# A nanobody against an Anaerolineae antibiotic biosynthesis monooxygenase

The target was an antibiotic biosynthesis monooxygenase from an Anaerolineae bacterium, possibly a single domain of it: MIVIHVVVSIKPEYQAEFVSQEQKFMAAAQQMAGCRSFSLYKDVHQENTFAIYETWETSADFENYQQSDLFSQYRQSIGPMLMGEPTSNYYNAAPLTN

The starting nanobody was: QVQLVESGGALVQPGGSLRLSCAASGFTSSTTAMRWYRQAPGKEREWVAGMNVIFGRTSYEDSVKGRFTISRDDARNTVYLQMNSLKPEDTAVYYCNVRSFYDYWGQGTQVTVSS

Backbone model:
């Protein structure tokens, strides 16, 4: 199982628009093969900061998503809203519980 | 900012070998792929080789399979293209590309294969 933790900083004027567009994008991404979860979180201590958590069944499923038109269009849509490149952390993980 | 500097381009005889280097600085945790492209005179830029840097998978354009090898030295933040059994049709400017959230390009290095 592939786990991705992304931290994004969003320009103050784009906060609401980012959340709205991210919610639409997440709904579409959750329909892609191998997507197990896709969640958006707000950092309560940093005004402009959000976290995104994704889980994918396989590395191949995640690579297909990264190469998709859906992801390409997403990058173009939110790119202008960013205060800098997102920070991404990648893990190969297994649940510890059944 | 990601900055890329290619080197290693040269004039070489058919059947010869070259190793291209791409020194990268400013890599981010968002970096997902490293690639080589080439552009011959009067032609469009074409993809040659790529590496997924998260999972280590490599891929090659059909005409270079078995002759070219993409590799990475994490300690030096450098991507290589080992080119063996060079042919005149490999003559081109070779470009390094790094994909993170944005695409970054180097300035290119000239490879010329002729007798």
């Amino acid at each position: 199982m592939i786990v991705i933790h992304v931290v994004v900083s969003i320009k103050p004027e784009y906060q609401a628009e980012f959340v709205s567009q991210e919610q639409k994008f997440m709904a579409a991404a959750q329909q892609m093969a191998g997507c197990r979860s896709f969640s958006l979180y707000k950092d309560v201590h940093q005004e402009n900061t959000f976290a995104i958590y994704e889980t994918w069944e396989t590395s191949a499923d995640f690579e297909n998503y990264q190469q998709s038109d859906l992801f390409s269009q997403y990058r173009q849509s939110i790119g202008p809203m960013l205060m800098g490149e997102p920070t991404s952390n990648y893990y190969n993980a297994a649940p510890l519980t059944n | 900012q990601v900055q890329l500097v290619e080197s290693g381009g040269a004039l070489v005889q058919p059947g010869g070998s070259l190793r291209l280097s791409c020194a990268a600085s400013g890599f981010t945790s968002s970096t997902t792929a490293m690639r080589w492209y080439r552009q011959a005179p009067g032609k469009e830029r074409e993809w040659v080789a790529g590496m997924n840097v998260i999972f280590g998978r490599t891929s090659y354009e059909d005409s270079v399979k078995g002759r070219f090898t993409i590799s990475r030295d994490d300690a030096r933040n450098t991507v290589y293209l080992q080119m063996n059994s060079l042919k005149p049709e490999d003559t081109a400017v070779y470009y390094c590309n790094v994909r993170s959230f944005y695409d970054y390009w180097g300035q290119g290095t000239q490879v010329t294969v002729s007798s």

The site comprised the target's helical residues between Ser59 and Gly79, a loop bearing Leu82, Glu85 and Pro86, and a strand bearing Ser88 and Tyr90. The nanobody's CDR1 met the loop and strand, CDR2 lay around target Glu63, and CDR3 reached target Arg75 and Glu85. Numbering runs sequentially along each chain, without an antibody scheme.

Nothing here was measured: the structures were predicted, and each effect came from comparing the computed quality of their interfaces.

## The Tyr90 strand and the Glu85 loop

The first mutant combined Ser29→Asn in CDR1 with Ile54→Phe in CDR2 and was predicted to destabilize the complex. Ser29 had hydrogen-bonded to the backbone of target Ser88, and Ile54 had rested against target Tyr90. Both replacements were bulkier and might have crowded the strand, but the mutant could not be placed reliably, and neither mutation could be blamed individually.

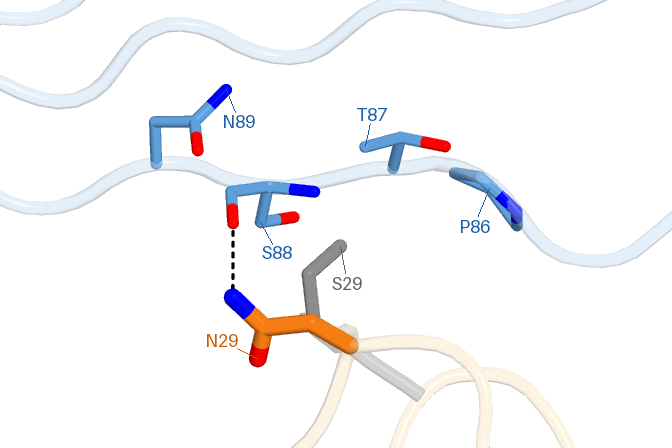
Ser29→Asn beside target Pro86, Thr87, Ser88 and Asn89, with the old side chain gray, the new one orange and the target's residues blue. In every panel, a dashed line is a polar contact in that particular model; the text follows the consensus of the predictions, so the two can differ.

With Tyr102→His in CDR3, computed binding went down. The tyrosine had lain against target Glu85, while the histidine mutant had no dependable placement. A smaller, more polar ring may have covered that surface less well.

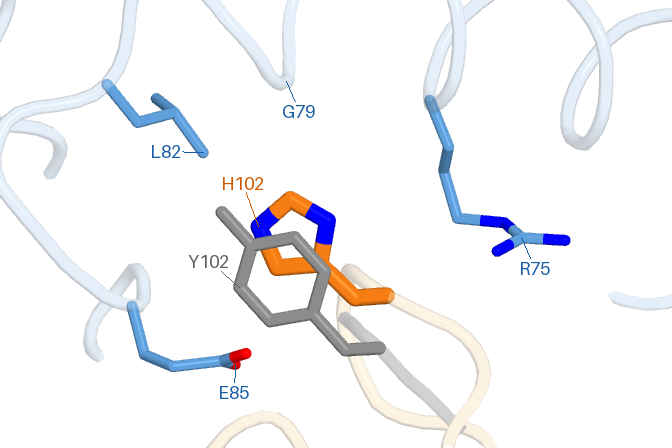
Tyr102→His with target Arg75, Gly79, Leu82 and Glu85.

Ile54→Leu was predicted to be beneficial. Leucine kept the contact with target Tyr90 and also reached target Phe62. Branching one carbon farther from the backbone probably let the same hydrophobic volume meet both rings. This became the best design so far.

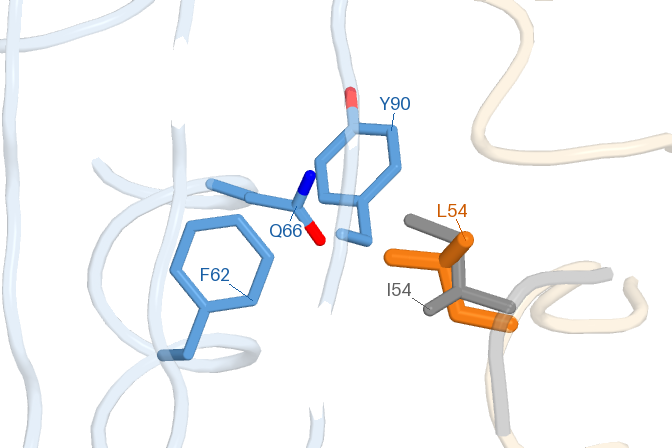
Ile54→Leu with target Phe62, Gln66 and Tyr90.

Tyr102→Phe, made on that design, was predicted to be neutral and was not kept. The ring stayed against target Glu85 but lost tyrosine's hydrogen bond to the backbone of target Gly79, while the neighboring binder Phe101 traded contact with Gly79 for target Tyr74. Taken with the histidine result, this suggested that the six-membered ring mattered more than its hydroxyl.

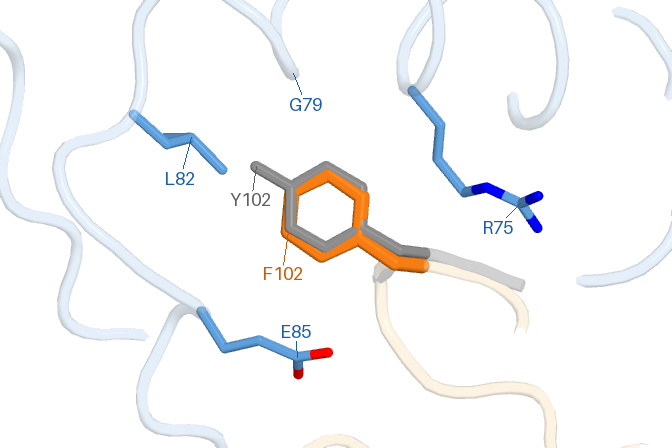
Tyr102→Phe with target Arg75, Gly79, Leu82 and Glu85.

Computed binding fell sharply when Ser30→Tyr in CDR1 was paired with Phe55→Tyr in CDR2. Ser30 had hydrogen-bonded to target Ser88 and the Pro86 backbone, and Phe55 had sat against target Ile2, Ser59 and Phe62. The mutant's position was too uncertain to show whether the bulk at 30, the hydroxyl at 55 or both were responsible.

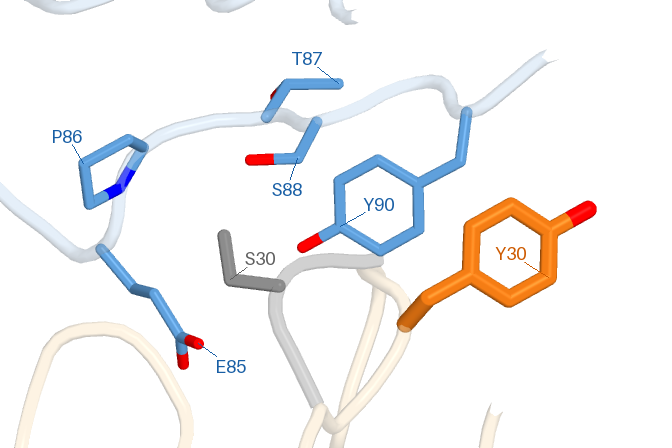
Ser30→Tyr near target Glu85, Pro86, Ser88 and Tyr90.

## CDR3 and the helix around Arg75

Phe101→His was predicted to be severely deleterious. This binder phenylalanine had nestled among target Arg75, Ile78, Gly79, Leu82 and Pro86, its backbone hydrogen-bonded to Arg75. No trustworthy complex emerged with histidine, whose polar ring was probably a poor match for such largely nonpolar surroundings.

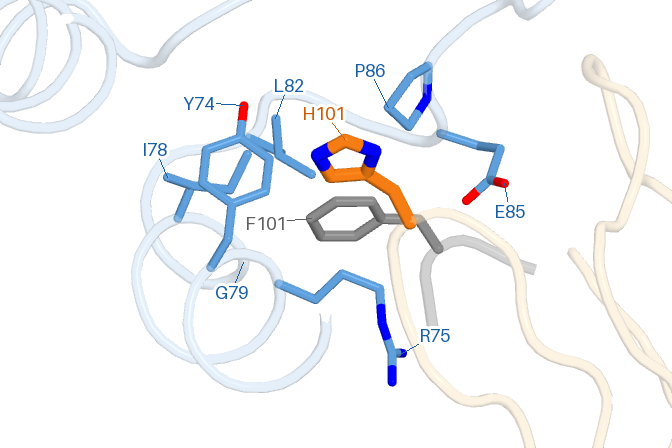
Phe101→His among target Tyr74, Arg75, Ile78, Gly79, Leu82 and Pro86.

Arg99→Trp left computed binding essentially unchanged. Binder Arg99 had placed a positive charge near target Arg75. Tryptophan removed that pairing and leaned on target Phe71 and Arg75, while binder Thr32 gained contact with target Tyr90. The contacts did not explain why these apparent gains brought nothing, and Arg99 stayed.

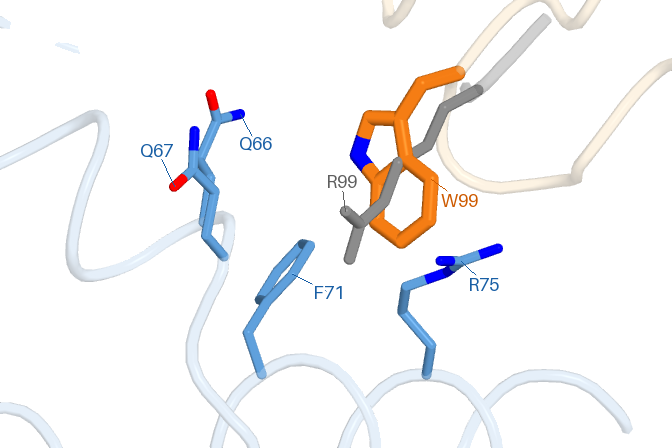
Arg99→Trp with target Gln66, Gln67, Phe71 and Arg75.

## CDR1 and CDR2 beside Ser88 and Phe62

Leu54→Asp was predicted to destabilize the complex greatly. Leucine had bridged target Phe62 and Tyr90, whereas the aspartate mutant found no convincing orientation. A carboxylate is costly to strip of water, and these aromatic rings presumably offered little in return.

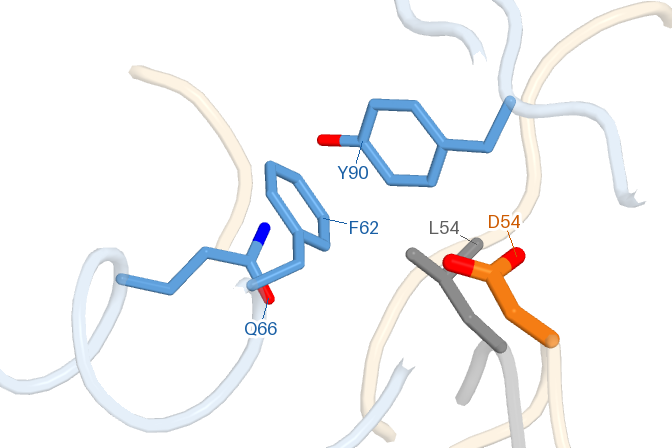
Leu54→Asp beside target Phe62, Gln66 and Tyr90.

Ser30→Leu was predicted to be harmful. Leucine could not reproduce the serine hydroxyl's hydrogen bonding at target Pro86 and Ser88, and the mutant's placement was uncertain. The position seemed to suit a small polar side chain, which also fitted the earlier mutant carrying Tyr30.

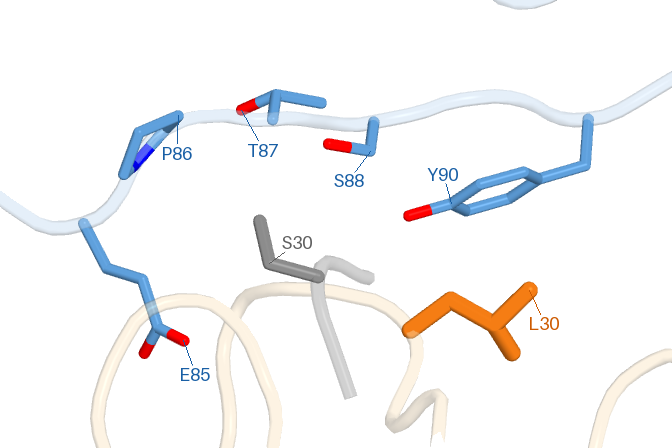
Ser30→Leu near target Glu85, Pro86, Ser88 and Tyr90.

For Phe55→Gly, computed binding dropped steeply. The ring that had touched target Ile2, Ser59 and Phe62 was gone, and no reliable arrangement remained. Lost hydrophobic contact was the likely cost, perhaps compounded by a more flexible CDR2.

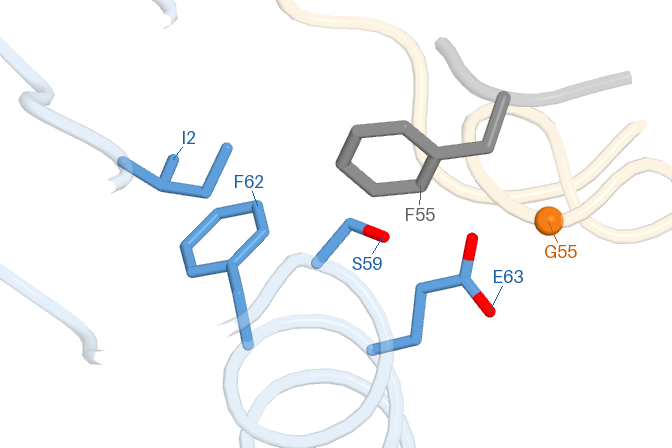
Phe55→Gly with target Ile2, Ser59, Phe62 and Glu63.

## The helix around Glu63

Asn52→Tyr in CDR2 was predicted to be deleterious. Asparagine had hydrogen-bonded to target Glu63. Tyrosine still touched Glu63 but bonded to target Gln66 instead, and binder Ser29 lost its close fit against target Ser88. The new bond apparently did not repay the old one, and the large ring may have nudged the nanobody aside.

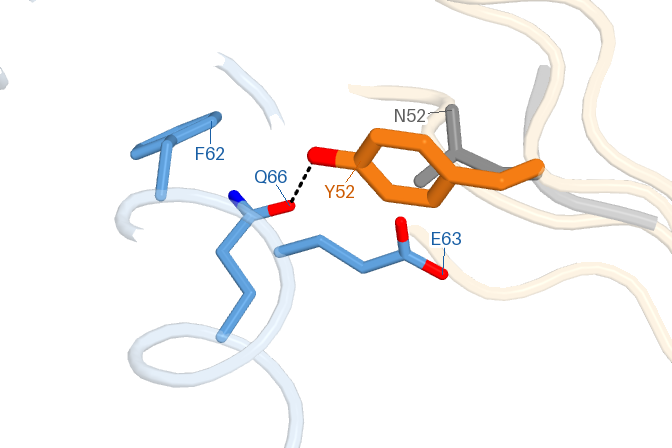
Asn52→Tyr with target Phe62, Glu63 and Gln66.

Together, Thr28→Ile in CDR1 and Phe55→Arg were predicted to be very harmful. Isoleucine lacked the hydroxyl with which Thr28 had bonded to target Glu85, and arginine put a charge where a ring had met target Ile2 and Phe62. Either could have contributed, and the modelled complex was too doubtful to say more.

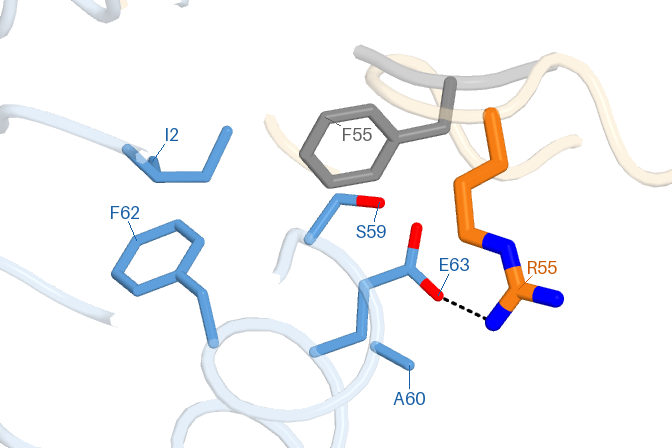
Phe55→Arg with target Ile2, Ser59, Ala60, Phe62 and Glu63.

Asn52→Thr with Phe55→Leu was predicted to stabilize the complex greatly, and this mutant became the best design so far. Thr52 preserved the hydrogen bond to target Glu63 and also touched target Gln67. Leu55 left target Ile2 and Phe62 to lie along Ser59, Ala60 and Glu63. The backbones of binder Leu54 and Leu55 both now bonded to Glu63, Leu54 rested against it, and the backbone of binder Thr32 bonded to Gln67.

In exchange, binder Leu54 left target Tyr90, and binder Thr28 and Arg57 lost their hydrogen bonds to target Glu85 and Ser59, respectively. The more compact side chains seemed to let CDR2 close around the Glu63 carboxylate, although the credit could not be divided between them.

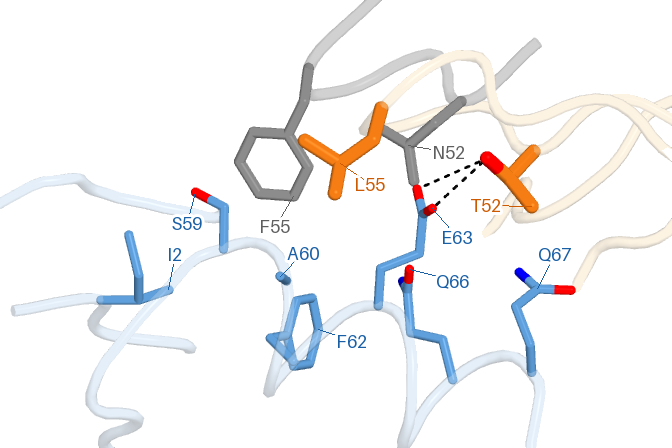
Phe55→Leu and Asn52→Thr with target Ile2, Ser59, Ala60, Phe62, Glu63 and Gln67.

## From Glu63 across to Glu85

On this new background, Leu55→Val plus Tyr102→Phe sent computed binding far down. Valine kept the backbone bond to target Glu63 but fell short of Ala60, and binder Leu54 no longer rested against Glu63. Phe102 lost the hydrogen bond to target Gly79, while gaining contact with Leu82 and a backbone bond to Glu85. Because Tyr102→Phe had been neutral earlier, valine was the likelier cause, though that comparison came from a different background.

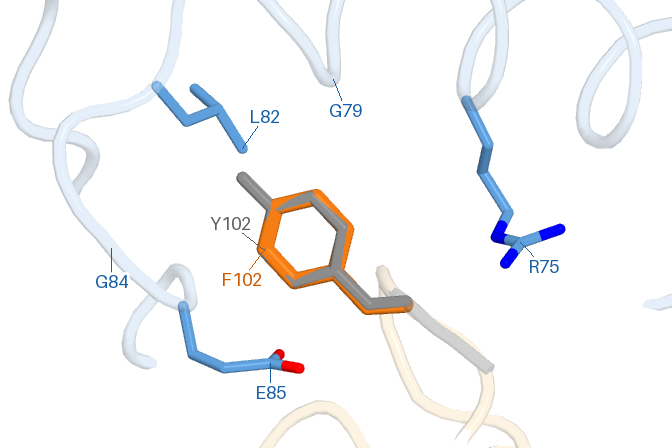
Tyr102→Phe with target Arg75, Gly79, Leu82, Gly84 and Glu85.

The mutant carrying Gly56→Arg in CDR2 and Tyr102→Gln was predicted to be strongly deleterious. Arg56, like the glycine, only grazed target Glu63 and formed no salt bridge. Gln102 merely brushed target Arg75 and Gly79, giving up the tyrosine's hydrogen bond and its hold on Glu85.

CDR1 also loosened, with Thr28, Ser29 and Ser30 losing contacts to target Glu85, Ser88 and Pro86, respectively. Binder Val2 did gain contact with Glu85, as did binder Thr31 and Val53 with target Tyr90. Losing the ring at 102 or the flexible glycine at 56 could have caused this shift.

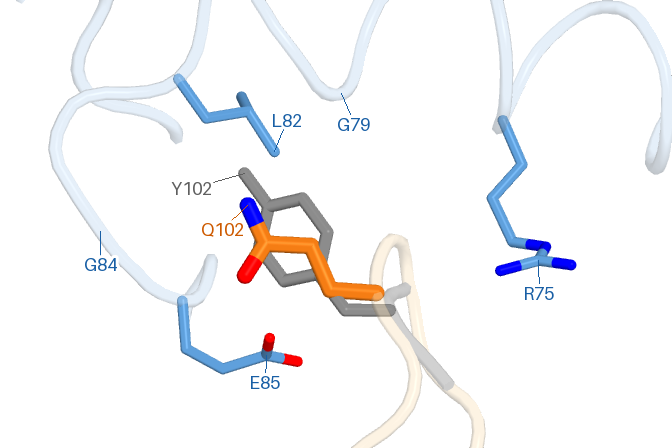
Tyr102→Gln with target Arg75, Gly79, Leu82, Gly84 and Glu85.

Leu55→Tyr alone was predicted to be highly destabilizing. Tyrosine retained contact with target Ser59 and Glu63, including the backbone bond, but missed Ala60. Binder Leu54 lost its hold on Glu63, and binder Thr32 lost its bond to target Gln67. A new backbone bond from binder Ser29 to target Tyr90 evidently did not compensate. The larger ring probably kept CDR2 from seating closely on the helix.

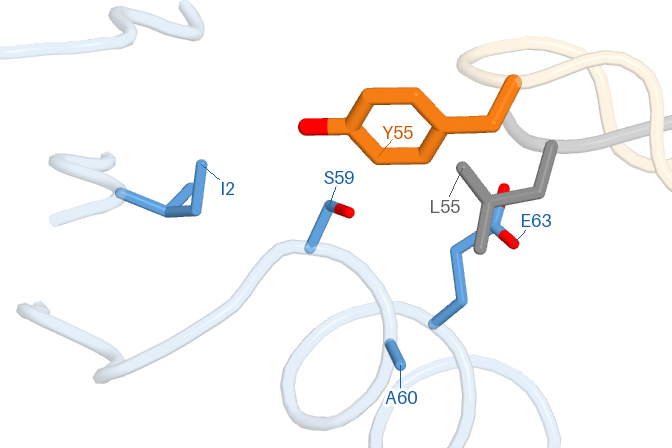
Leu55→Tyr with target Ile2, Ser59, Ala60 and Glu63.

Leu54→Ile, restoring the starting residue, was predicted to be neutral and was not carried forward. Isoleucine kept the contact with target Phe62 and the backbone bond to Glu63, while exchanging its other contact with Glu63 for one with Tyr90. Leucine's earlier advantage thus appeared to depend on context: with Thr52 and Leu55 present, either isomer reached Phe62.

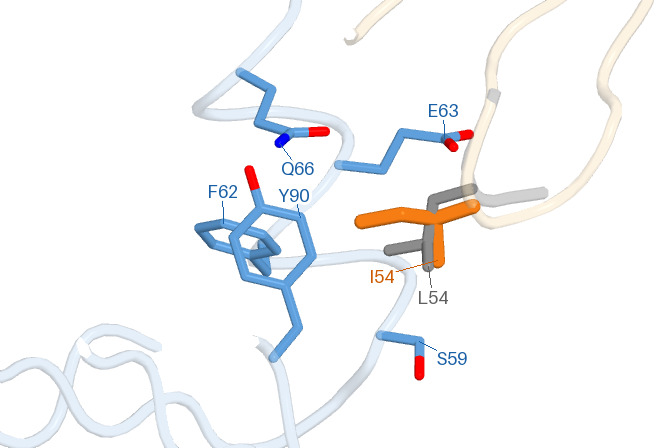
Leu54→Ile with target Ser59, Phe62, Glu63, Gln66 and Tyr90.

## The resulting interface

The best design overall carried Asn52→Thr, Ile54→Leu and Phe55→Leu, all in CDR2: QVQLVESGGALVQPGGSLRLSCAASGFTSSTTAMRWYRQAPGKEREWVAGMTVLLGRTSYEDSVKGRFTISRDDARNTVYLQMNSLKPEDTAVYYCNVRSFYDYWGQGTQVTVSS

Its predicted binding was far better than that of the starting nanobody, although the modelled interface was only moderately confident.

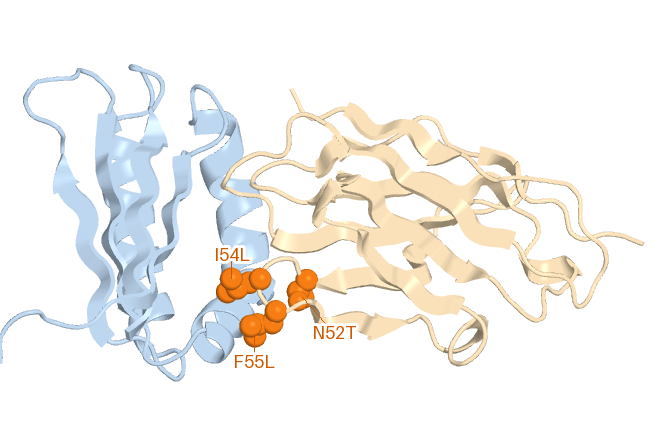
The whole final complex, with the target pale blue, the nanobody pale orange and the side chains that differ from the start as orange spheres.

The predictions favored a CDR2 fitted closely around target Glu63, with a compact hydrogen-bonding residue at binder position 52, leucine or isoleucine at 54 against target Phe62, and leucine at 55 along target Ser59 and Ala60. Thr52 and Leu55 earned their place as a pair, and binder Arg57 added a salt bridge to Glu63. Tyrosine at 52, aspartate at 54, and glycine or tyrosine at 55 were disfavored, as probably was valine at 55.

In CDR3, the predictions favored phenylalanine at 101 in the nonpolar hollow by target Ile78, Leu82 and Pro86, and tyrosine or phenylalanine at 102 against target Glu85, with histidine to be avoided at both. Position 99 accepted either arginine or tryptophan. Binder Asp103 paired with target Arg75, and binder Ser100 and Tyr104 bonded to Glu85, though none was varied. In CDR1, the predictions favored keeping a small hydrogen-bonding serine at 30 and avoiding bulk against the target's Ser88 strand.